# Fitting a Nanobody to the Putative Regulatory Protein J6B35_06310

The surface that this nanobody covers on its target, the bacterial putative regulatory protein J6B35_06310, combines largely hydrophobic strands with a neighboring helix and loops bearing acidic side chains.

Target sequence: MKLVNIGFGNLINADRVVAVISPESAPAKRMIQECKERAQLIDATHGRKTKGVIITDSDNVVLSFLTAEQLLARFNDQKGGQGFGFEE

Starting nanobody: EVQLQASGGGFVQPGGSLRLSCAASGYTSSAQIMGWFRQAPGKEREFVSAIIKIGGSYTYYADSVKGRFTISRDNSKNTVYLQMNSLRAEDTATYYCAPVLGLSDSGSGVFVLYWGQGTQVTVSS

Modelled complex:
Amino acid sequence: MKLVNIGFGNLINADRVVAVISPESAPAKRMIQECKERAQLIDATHGRKTKGVIITDSDNVVLSFLTAEQLLARFNDQKGGQGFGFEE
Amino acid sequence: EVQLQASGGGFVQPGGSLRLSCAASGYTSSAQIMGWFRQAPGKEREFVSAIIKIGGSYTYYADSVKGRFTISRDNSKNTVYLQMNSLRAEDTATYYCAPVLGLSDSGSGVFVLYWGQGTQVTVSS
């Protein structure tokens, strides 16, 4: 189990992360709203602007003030460099 | 380990249609993100479309294919489809499907760990 801080001391198990996405697109906004309606949205932003959206293998979505790039960097560090990076 | 196999390519005239299939195996989670990508000779591989399955389904399209291509998923067969309509010569490429691990609004920040074999689509008179 590899725990990663996603802001404000909130920890997530990196092994349970399926993907990270940007919150800015219309599909992402709709997904966030529908997950909230299903009680499957975990808001870890502490009132700050959402910059990253974490999709988990339990169908929960976690909101973070960290960007998708920052989250992936933290998850890749915990996975020993077997993850992936964003292209330039 | 997730394994993906793209199929359904072929030769078609401009204005024609094809449906690509991506069969997946090795998924262990109900949440899935799958994408279609393409590469023409001498060009960089580019994002085409993605589908996120988490309770509902949520779809992304590159601007160049919006309105012509439709991504869909059959959960009972663990298969993702790309319906390609109104095909143009510029759509000629090898098409790949892959699991998506990161996705930005622009499509330029799409990240894939593994690339499988692609399927050739040729659009010519």
């Amino acid at each position: 189990m590899k725990l990663v801080n996603i802001g404000f001391g909130n920890l997530i198990n990196a092994d349970r992360v399926v993907a990270v996405i940007s919150p800015e697109s219309a599909p992402a906004k709709r997904m966030i709203q529908e997950c909230k309606e299903r009680a499957q949205l975990i808001d870890a932003t502490h009132g700050r602007k959402t910059k990253g959206v974490i999709i988990t293998d339990s169908d929960n979505v976690v909101l973070s003030f960290l960007t998708a790039e920052q989250l992936l960097a933290r998850f890749n560090d915990q996975k020993g460099g077997q993850g992936f990076g964003f292209e330039e | 380990e997730v394994q993906l196999q793209a199929s359904g390519g072929g030769f078609v005239q401009p204005g024609g249609s094809l449906r690509l299939s991506c069969a997946a195996s090795g998924y262990t989670s109900s949440a899935q993100i799958m994408g279609w990508f393409r590469q023409a000779p001498g060009k960089e591989r580019e994002f085409v479309s993605a589908i996120i399955k988490i309770g509902g389904s949520y779809t992304y399209y590159a601007d160049s294919v919006k309105g012509r291509f439709t991504i869909s998923r059959d959960n009972s067969k663990n298969t993702v489809y790309l319906q390609m309509n109104s095909l143009r010569a510029e759509d000629t490429a090898t098409y790949y499907c892959a699991p998506v691990l990161g996705l930005s609004d622009s499509g330029s920040g799409v990240f894939v760990l593994y690339w499988g074999q692609g399927t050739q689509v040729t659009v010519s008179s």

All structures and binding outcomes here are computed predictions, not measurements. Numbering is sequential along each chain, with no antibody scheme, and residues belong to the nanobody unless marked as the target's. Each round modifies the template, meaning the best design so far.

## Round 1: p.Leu101Ser + p.Ser104Ala + p.Asp105Glu

In CDR3, Leu101 pairs its backbone with target Val20, Ser104 grazes target Ser22, and Asp105 rests against target Glu24 and Ser25. As a result of these substitutions, predicted affinity decreases, and the starting design remains the template.

The backbone bond survives, but Glu105 only brushes the target, Ser30 loses its hydrogen bond to target Asp59, and Ile33 and Ile52 lose some strand packing. The fit appears to loosen well beyond CDR3.

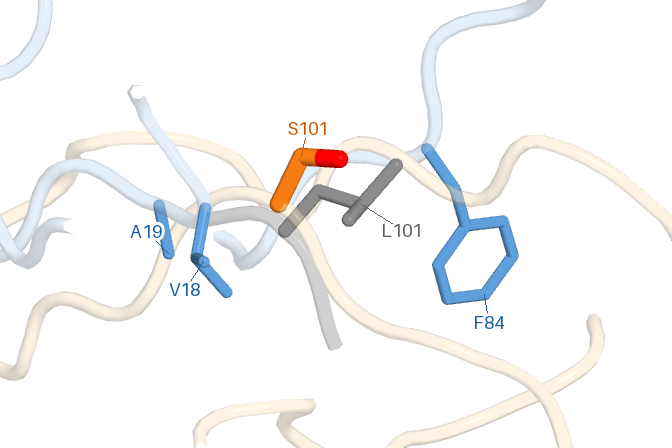
The p.Leu101Ser site beside target Val18, Ala19 and Phe84, with the old side chain gray, the new one orange and target residues blue. Dashes in these pictures mark polar contacts in a single prediction; the discussion ignores those that don't recur across predictions.

## Round 2: p.Gly56Arg + p.Tyr58Thr

In CDR2, Gly56 skims target Arg38, while Tyr58 lies across target Arg30, Met31 and Glu34, hydrogen-bonding to the glutamate. The variant's predicted affinity versus the template is far lower.

No reliable binding arrangement emerges. Threonine may be too short to cover the helix, and Arg56 could repel the target's arginines.

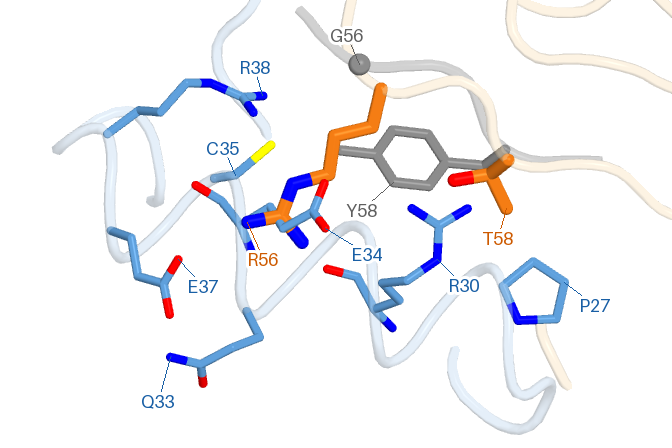
The p.Gly56Arg + p.Tyr58Thr variant laid onto the template's pose, near target Arg30, Glu34 and Arg38.

## Round 3: p.Ser29Phe + p.Ile52Leu + p.Tyr58Ile

Ser29 touches target Asp57, Ile52 meets target Ile21 and Ile55, and Tyr58 covers the helix. Of the two designs, the better predicted binder is the template, by a wide margin.

The variant's placement is uncertain. Isoleucine lacks tyrosine's flat ring and hydroxyl, a plausible cost, though the other substitutions may contribute.

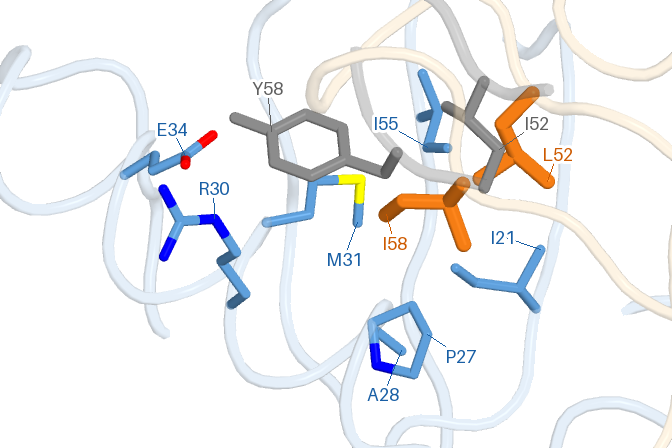
The p.Ile52Leu + p.Tyr58Ile sites with target Ile21, Met31, Glu34 and Ile55.

## Round 4: p.Ser30Thr + p.Ser108Arg

Ser30 hydrogen-bonds to target Asp59, whereas Ser108 has no lasting partner. The computed verdict on this pair is that it destabilizes binding.

Arg108 forms a salt bridge with target Glu87 and Gln32 reaches target Val18, but Thr30 loses the hydrogen bond. An ion pair near the target's chain end, probably exposed to water, may be worth little.

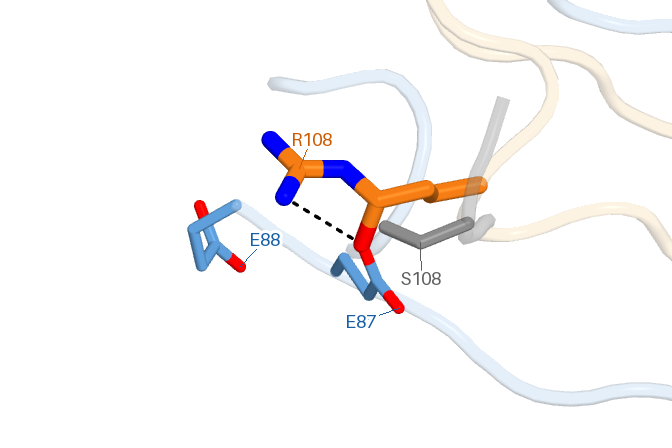
The p.Ser108Arg site with target Glu87 and Glu88.

## Round 5: p.Tyr58Phe + p.Leu101Ser + p.Leu113Tyr

Consider changing Tyr58, whose hydroxyl can bond to target Glu34, together with Leu101, paired with target Val20, and Leu113, which grazes target Gln82. The combination severely hurts predicted binding.

The complex cannot be modelled with confidence. Losing the hydroxyl may matter, but its effect cannot be separated from the CDR3 changes.

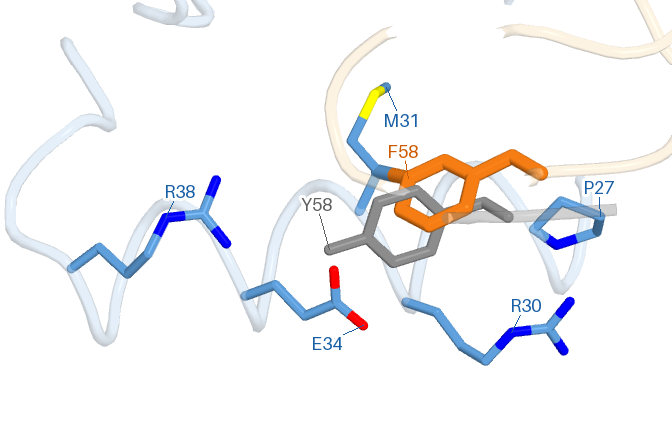
The p.Tyr58Phe site with target Arg30, Met31 and Glu34.

## Round 6: p.Ser57Asn + p.Leu101Trp + p.Leu113Val

The backbones of Ser57 and Leu101 bond to target Arg30 and Val20, respectively, and Leu113 lies at the interface's edge. The predictions suggest that this set leaves the nanobody binding much less tightly.

Trp101 keeps its backbone bond and reaches target Leu72, Lys79 and Phe84, the last also touched by Val113. However, the hydrogen bonds from positions 57 and 30 disappear. Added bulk on one side may unseat the other loops.

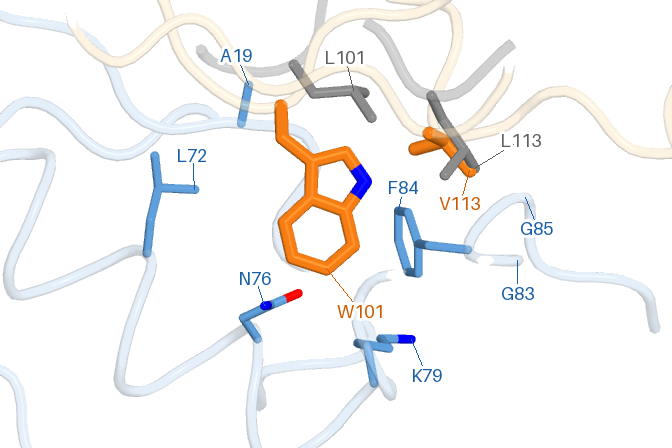
The p.Leu101Trp + p.Leu113Val sites with target Leu72, Lys79 and Phe84.

## Round 7: p.Tyr58Arg + p.Thr59Tyr

Tyr58 sits on the target helix, and Thr59 just reaches target Pro27. As a result of the paired substitutions, predicted affinity falls steeply.

There is no trustworthy pose to inspect. Arg58 would put positive charge near target Arg30, and a ring at position 59 might crowd the start of the helix.

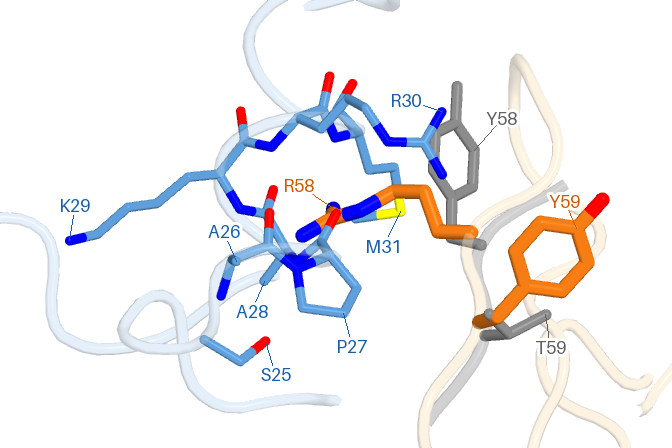
The p.Tyr58Arg + p.Thr59Tyr variant superimposed on the template's pose, near target Pro27, Arg30 and Met31.

## Round 8: p.Ser30Tyr + p.Tyr58Phe + p.Leu101Ile

The original residues hydrogen-bond to target Asp59, Glu34 and Val20, respectively. Relative to the template, the variant's modelled affinity is much lower.

Its orientation on the target is unresolved. Disturbing polar contacts in both CDR1 and CDR2 may leave too little to position the nanobody.

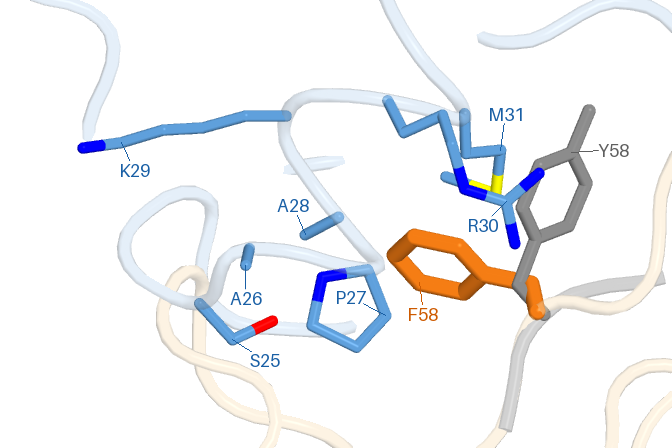
The p.Tyr58Phe site overlaid on the template's pose, near target Pro27, Arg30 and Met31.

## Round 9: p.Asp105Tyr + p.Phe111Tyr

Asp105 lies close to the like-charged target Glu24, and Phe111 leans on target Phe86. Between template and variant, the better predicted binder is the template.

Tyr105 still meets target Glu24 and Ser25, without the repulsion, while Tyr111 shifts to target Leu72 and Gly83. The contacts do not clearly explain the decline.

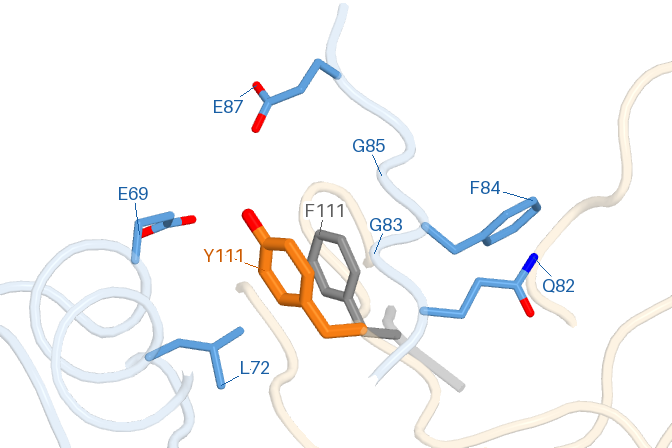
The p.Phe111Tyr site with target Leu72, Gly83 and Phe84.

## Round 10: p.Tyr58Pro + p.Asp105Ser

Tyr58 covers the target helix, and Asp105 touches the loop preceding it. The verdict is a strong predicted destabilization of binding, so the template is still the starting design.

No dependable complex is found. Proline removes both the aromatic ring and a backbone hydrogen-bond donor, and could distort CDR2.

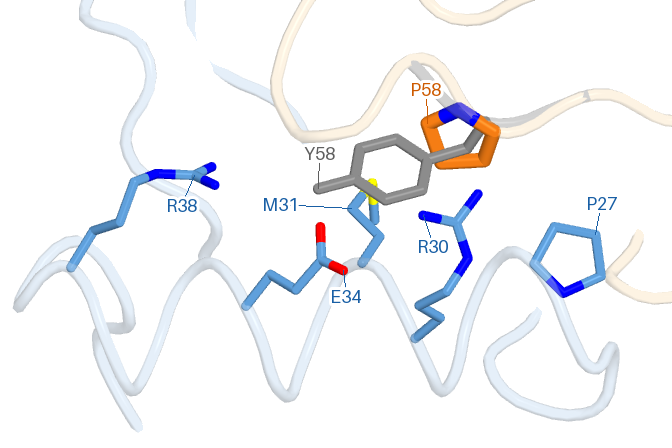
The p.Tyr58Pro site laid onto the template's pose, near target Arg30, Met31 and Glu34.

## Round 11: p.Gln32Arg + p.Val100Ile + p.Gly102Leu

Consider Gln32, which has no steady partner, Val100, which skims target Val18 and Ala19, and Gly102, which skims target Val20 and Leu72. Replacing them helps predicted binding, and the variant becomes the template.

Arg32 lies along target Val18, Ile55 and Asp57, bonds to the backbone of target Thr56 and Asp57, and forms a salt bridge with target Asp59, which Ser30 releases. Leu102 nestles among target Val20, Ala68, Glu69 and Leu72, and the Asp105 backbone gains a bond to target Ser22. Ile100 stays marginal. Matching the acidic loop's charge and filling space between strand and helix both plausibly help, though neither is tested alone.

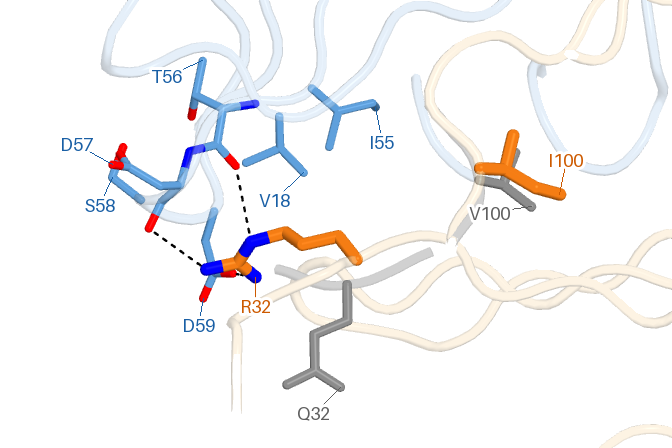
The p.Gln32Arg + p.Val100Ile sites with target Val18, Ile55, Asp57 and Asp59.

## Round 12: p.Ala31Thr + p.Ile33Val

In the new template, Ala31 makes no persistent contact and Ile33 touches target Ala19. This pair is expected to leave the nanobody binding more tightly, and it is carried forward.

Thr31 remains unengaged, while Val33 meets both target Ala19 and Ile55. The smaller side chain may sit more snugly against the strands, although Arg32 gives up its bond to target Thr56.

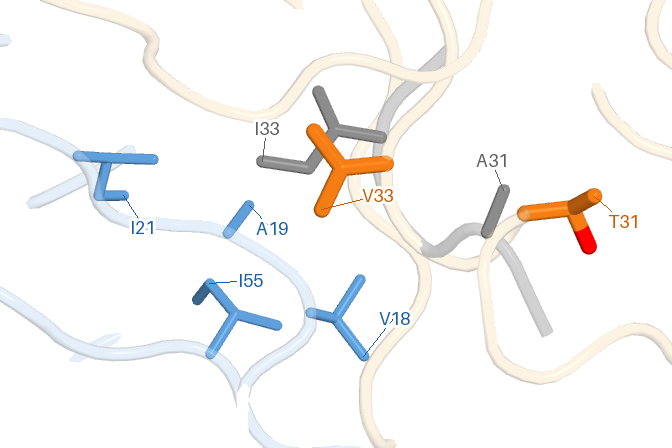
The p.Ala31Thr + p.Ile33Val sites with target Ala19, Ile21 and Ile55.

## Round 13: p.Ile52Glu + p.Tyr58Thr + p.Leu103Val

Ile52 contacts target Ile21 and Met31, and Tyr58 now bonds to target Glu34 and Arg38. Leu103 covers target Ile21 while pairing its backbone with target Val20 and Ser22. As a result of these substitutions, predicted affinity drops sharply, and the template stands.

The variant cannot be placed reliably. Burying glutamate against hydrophobic residues is probably costly, as is removing the Tyr58 ring.

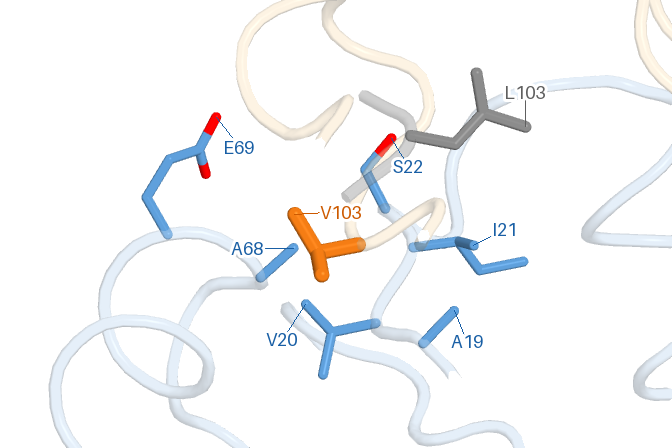
The p.Leu103Val site overlaid on the template's pose, near target Val20, Ile21 and Ser22.

## Round 14: p.Tyr58Trp + p.Leu103Ser + p.Ser104Thr

Tyr58 rests on the helix, Leu103 covers target Ile21, and Ser104 hydrogen-bonds to target Glu69. The variant's computed affinity is far below the template's.

Its binding mode is undetermined. Tryptophan may fit the tyrosine's site poorly despite being aromatic, and Ser103 offers little hydrophobic surface.

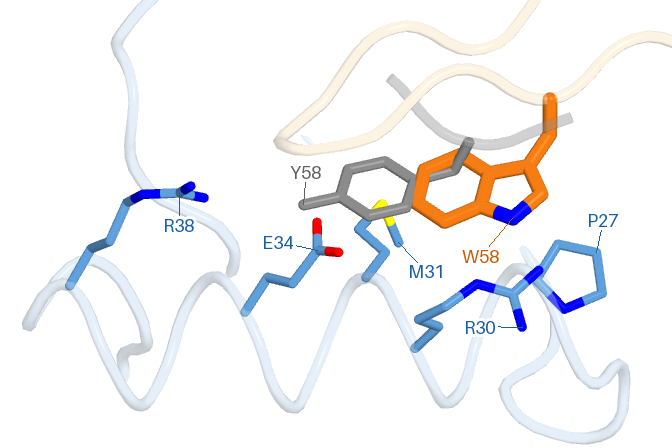
The p.Tyr58Trp site with target Arg30, Met31, Glu34 and Arg38.

## Round 15: p.Leu103Gln + p.Val112Ile + p.Leu113Arg

Leu103 runs along the target strand, Val112 packs and pairs backbones with target Phe86, and Leu113 touches target Phe84. Of the two designs, the template is by far the better predicted binder.

Gln103 preserves leucine's contacts, but Ile112 disengages, Arg113 approaches target Lys79, and the Asp105 backbone loses its bond to target Ser22. Charge repulsion and a lost hold on the target's tail are likely causes.

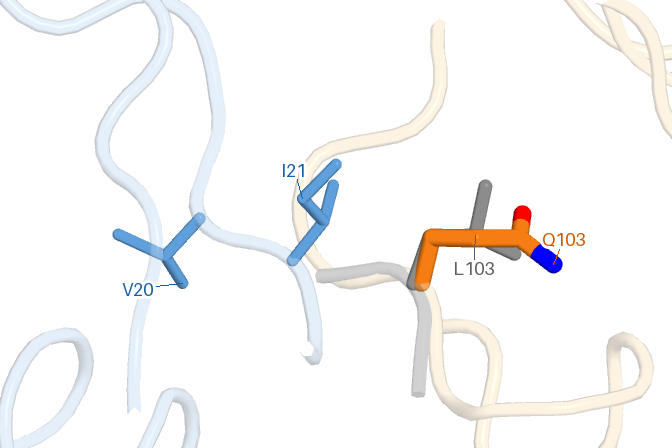
The p.Leu103Gln site with target Val20 and Ile21.

## Round 16: p.Arg32Leu + p.Tyr58Phe

Arg32 forms the salt bridge with target Asp59, and Tyr58 bonds to target Glu34 and Arg38. The computed verdict is that binding is destabilized, and the template is retained.

Leu32 touches only target Val18. Phe58 keeps the helix packing without the hydrogen bonds, so a plain ring can support a pose in this background. The decline probably reflects lost polar contacts at one or both positions.

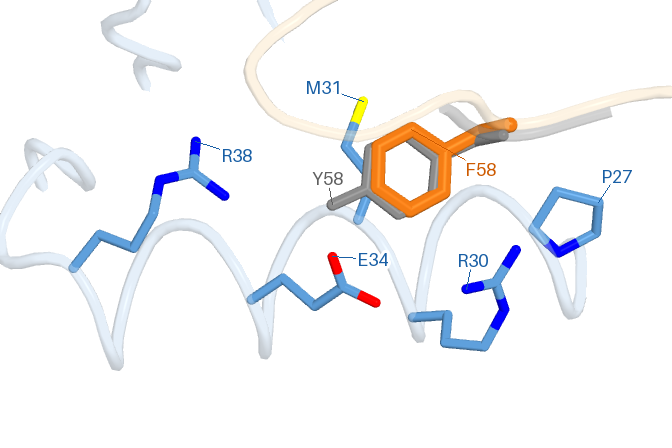
The p.Tyr58Phe site with target Met31, Glu34 and Arg38.

## Round 17: p.Val110Ser + p.Phe111Lys

Consider Val110, which has no stable target contact, and Phe111, which rests on target Leu72 and Phe86. Substituting both helps predicted binding, and the variant becomes the template.

Ser110 stays free, and Lys111 only brushes the ring's former partners. Tyr60 gains packing against target Ser25, and Asp105 trades its bonds with target Ser22 for packing there and a bond to the backbone of target Glu24. Ser104 releases target Glu69. These mixed changes offer no clear explanation, though CDR3 may settle more favorably.

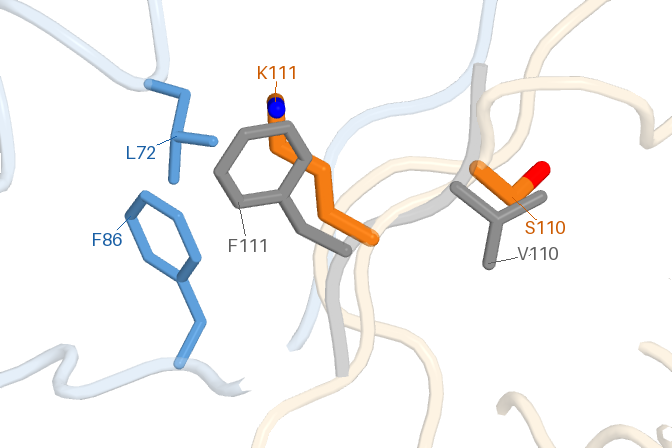
The p.Val110Ser + p.Phe111Lys sites with target Leu72 and Phe86.

## The resulting design

The best design combines p.Ala31Thr + p.Gln32Arg + p.Ile33Val + p.Val100Ile + p.Gly102Leu + p.Val110Ser + p.Phe111Lys. It has a confidently modelled interface and is predicted to bind far better than the starting nanobody.

Final sequence: EVQLQASGGGFVQPGGSLRLSCAASGYTSSTRVMGWFRQAPGKEREFVSAIIKIGGSYTYYADSVKGRFTISRDNSKNTVYLQMNSLRAEDTATYYCAPILLLSDSGSGSKVLYWGQGTQVTVSS

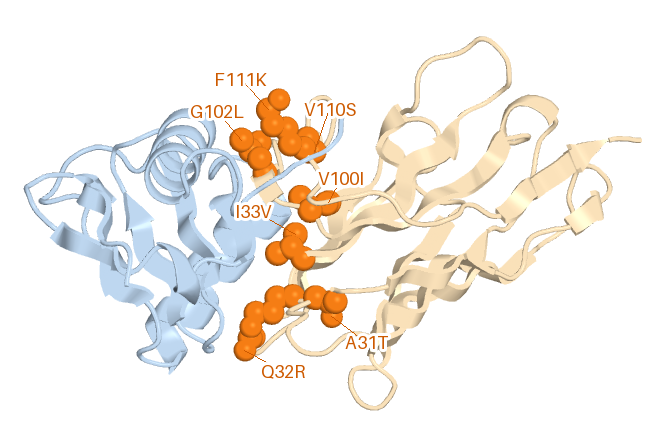
The whole final complex, with the target pale blue, the nanobody pale orange and side chains that differ from the start as orange spheres.

## What the target favors

Because every round combines substitutions, individual preferences are inferences. At the center, the predictions favor aliphatic side chains: Val33, Ile52 and Ile54 over the patch formed by target Ala19, Ile21, Met31 and Ile55, and Leu102 between target Val20 and Leu72. Leu101 and Leu103 align CDR3 through backbone bonds to target Val20 and Ser22.

Around this core, they favor a long, positive side chain, Arg32, at the target's Asp57 to Asp59 loop, and a hydroxyl-bearing ring, Tyr58, against target Arg30, Met31 and Glu34. Tyr60 and Asp105 supply hydrogen bonds around target Glu24 and Ser25, while positions 110 and 111 accept serine and lysine.

The predictions argue against replacing Tyr58, since every variant lacking it fares worse. More tentatively, they disfavor charge at position 52, serine or tryptophan at position 101, and a positive residue at position 113 beside target Lys79.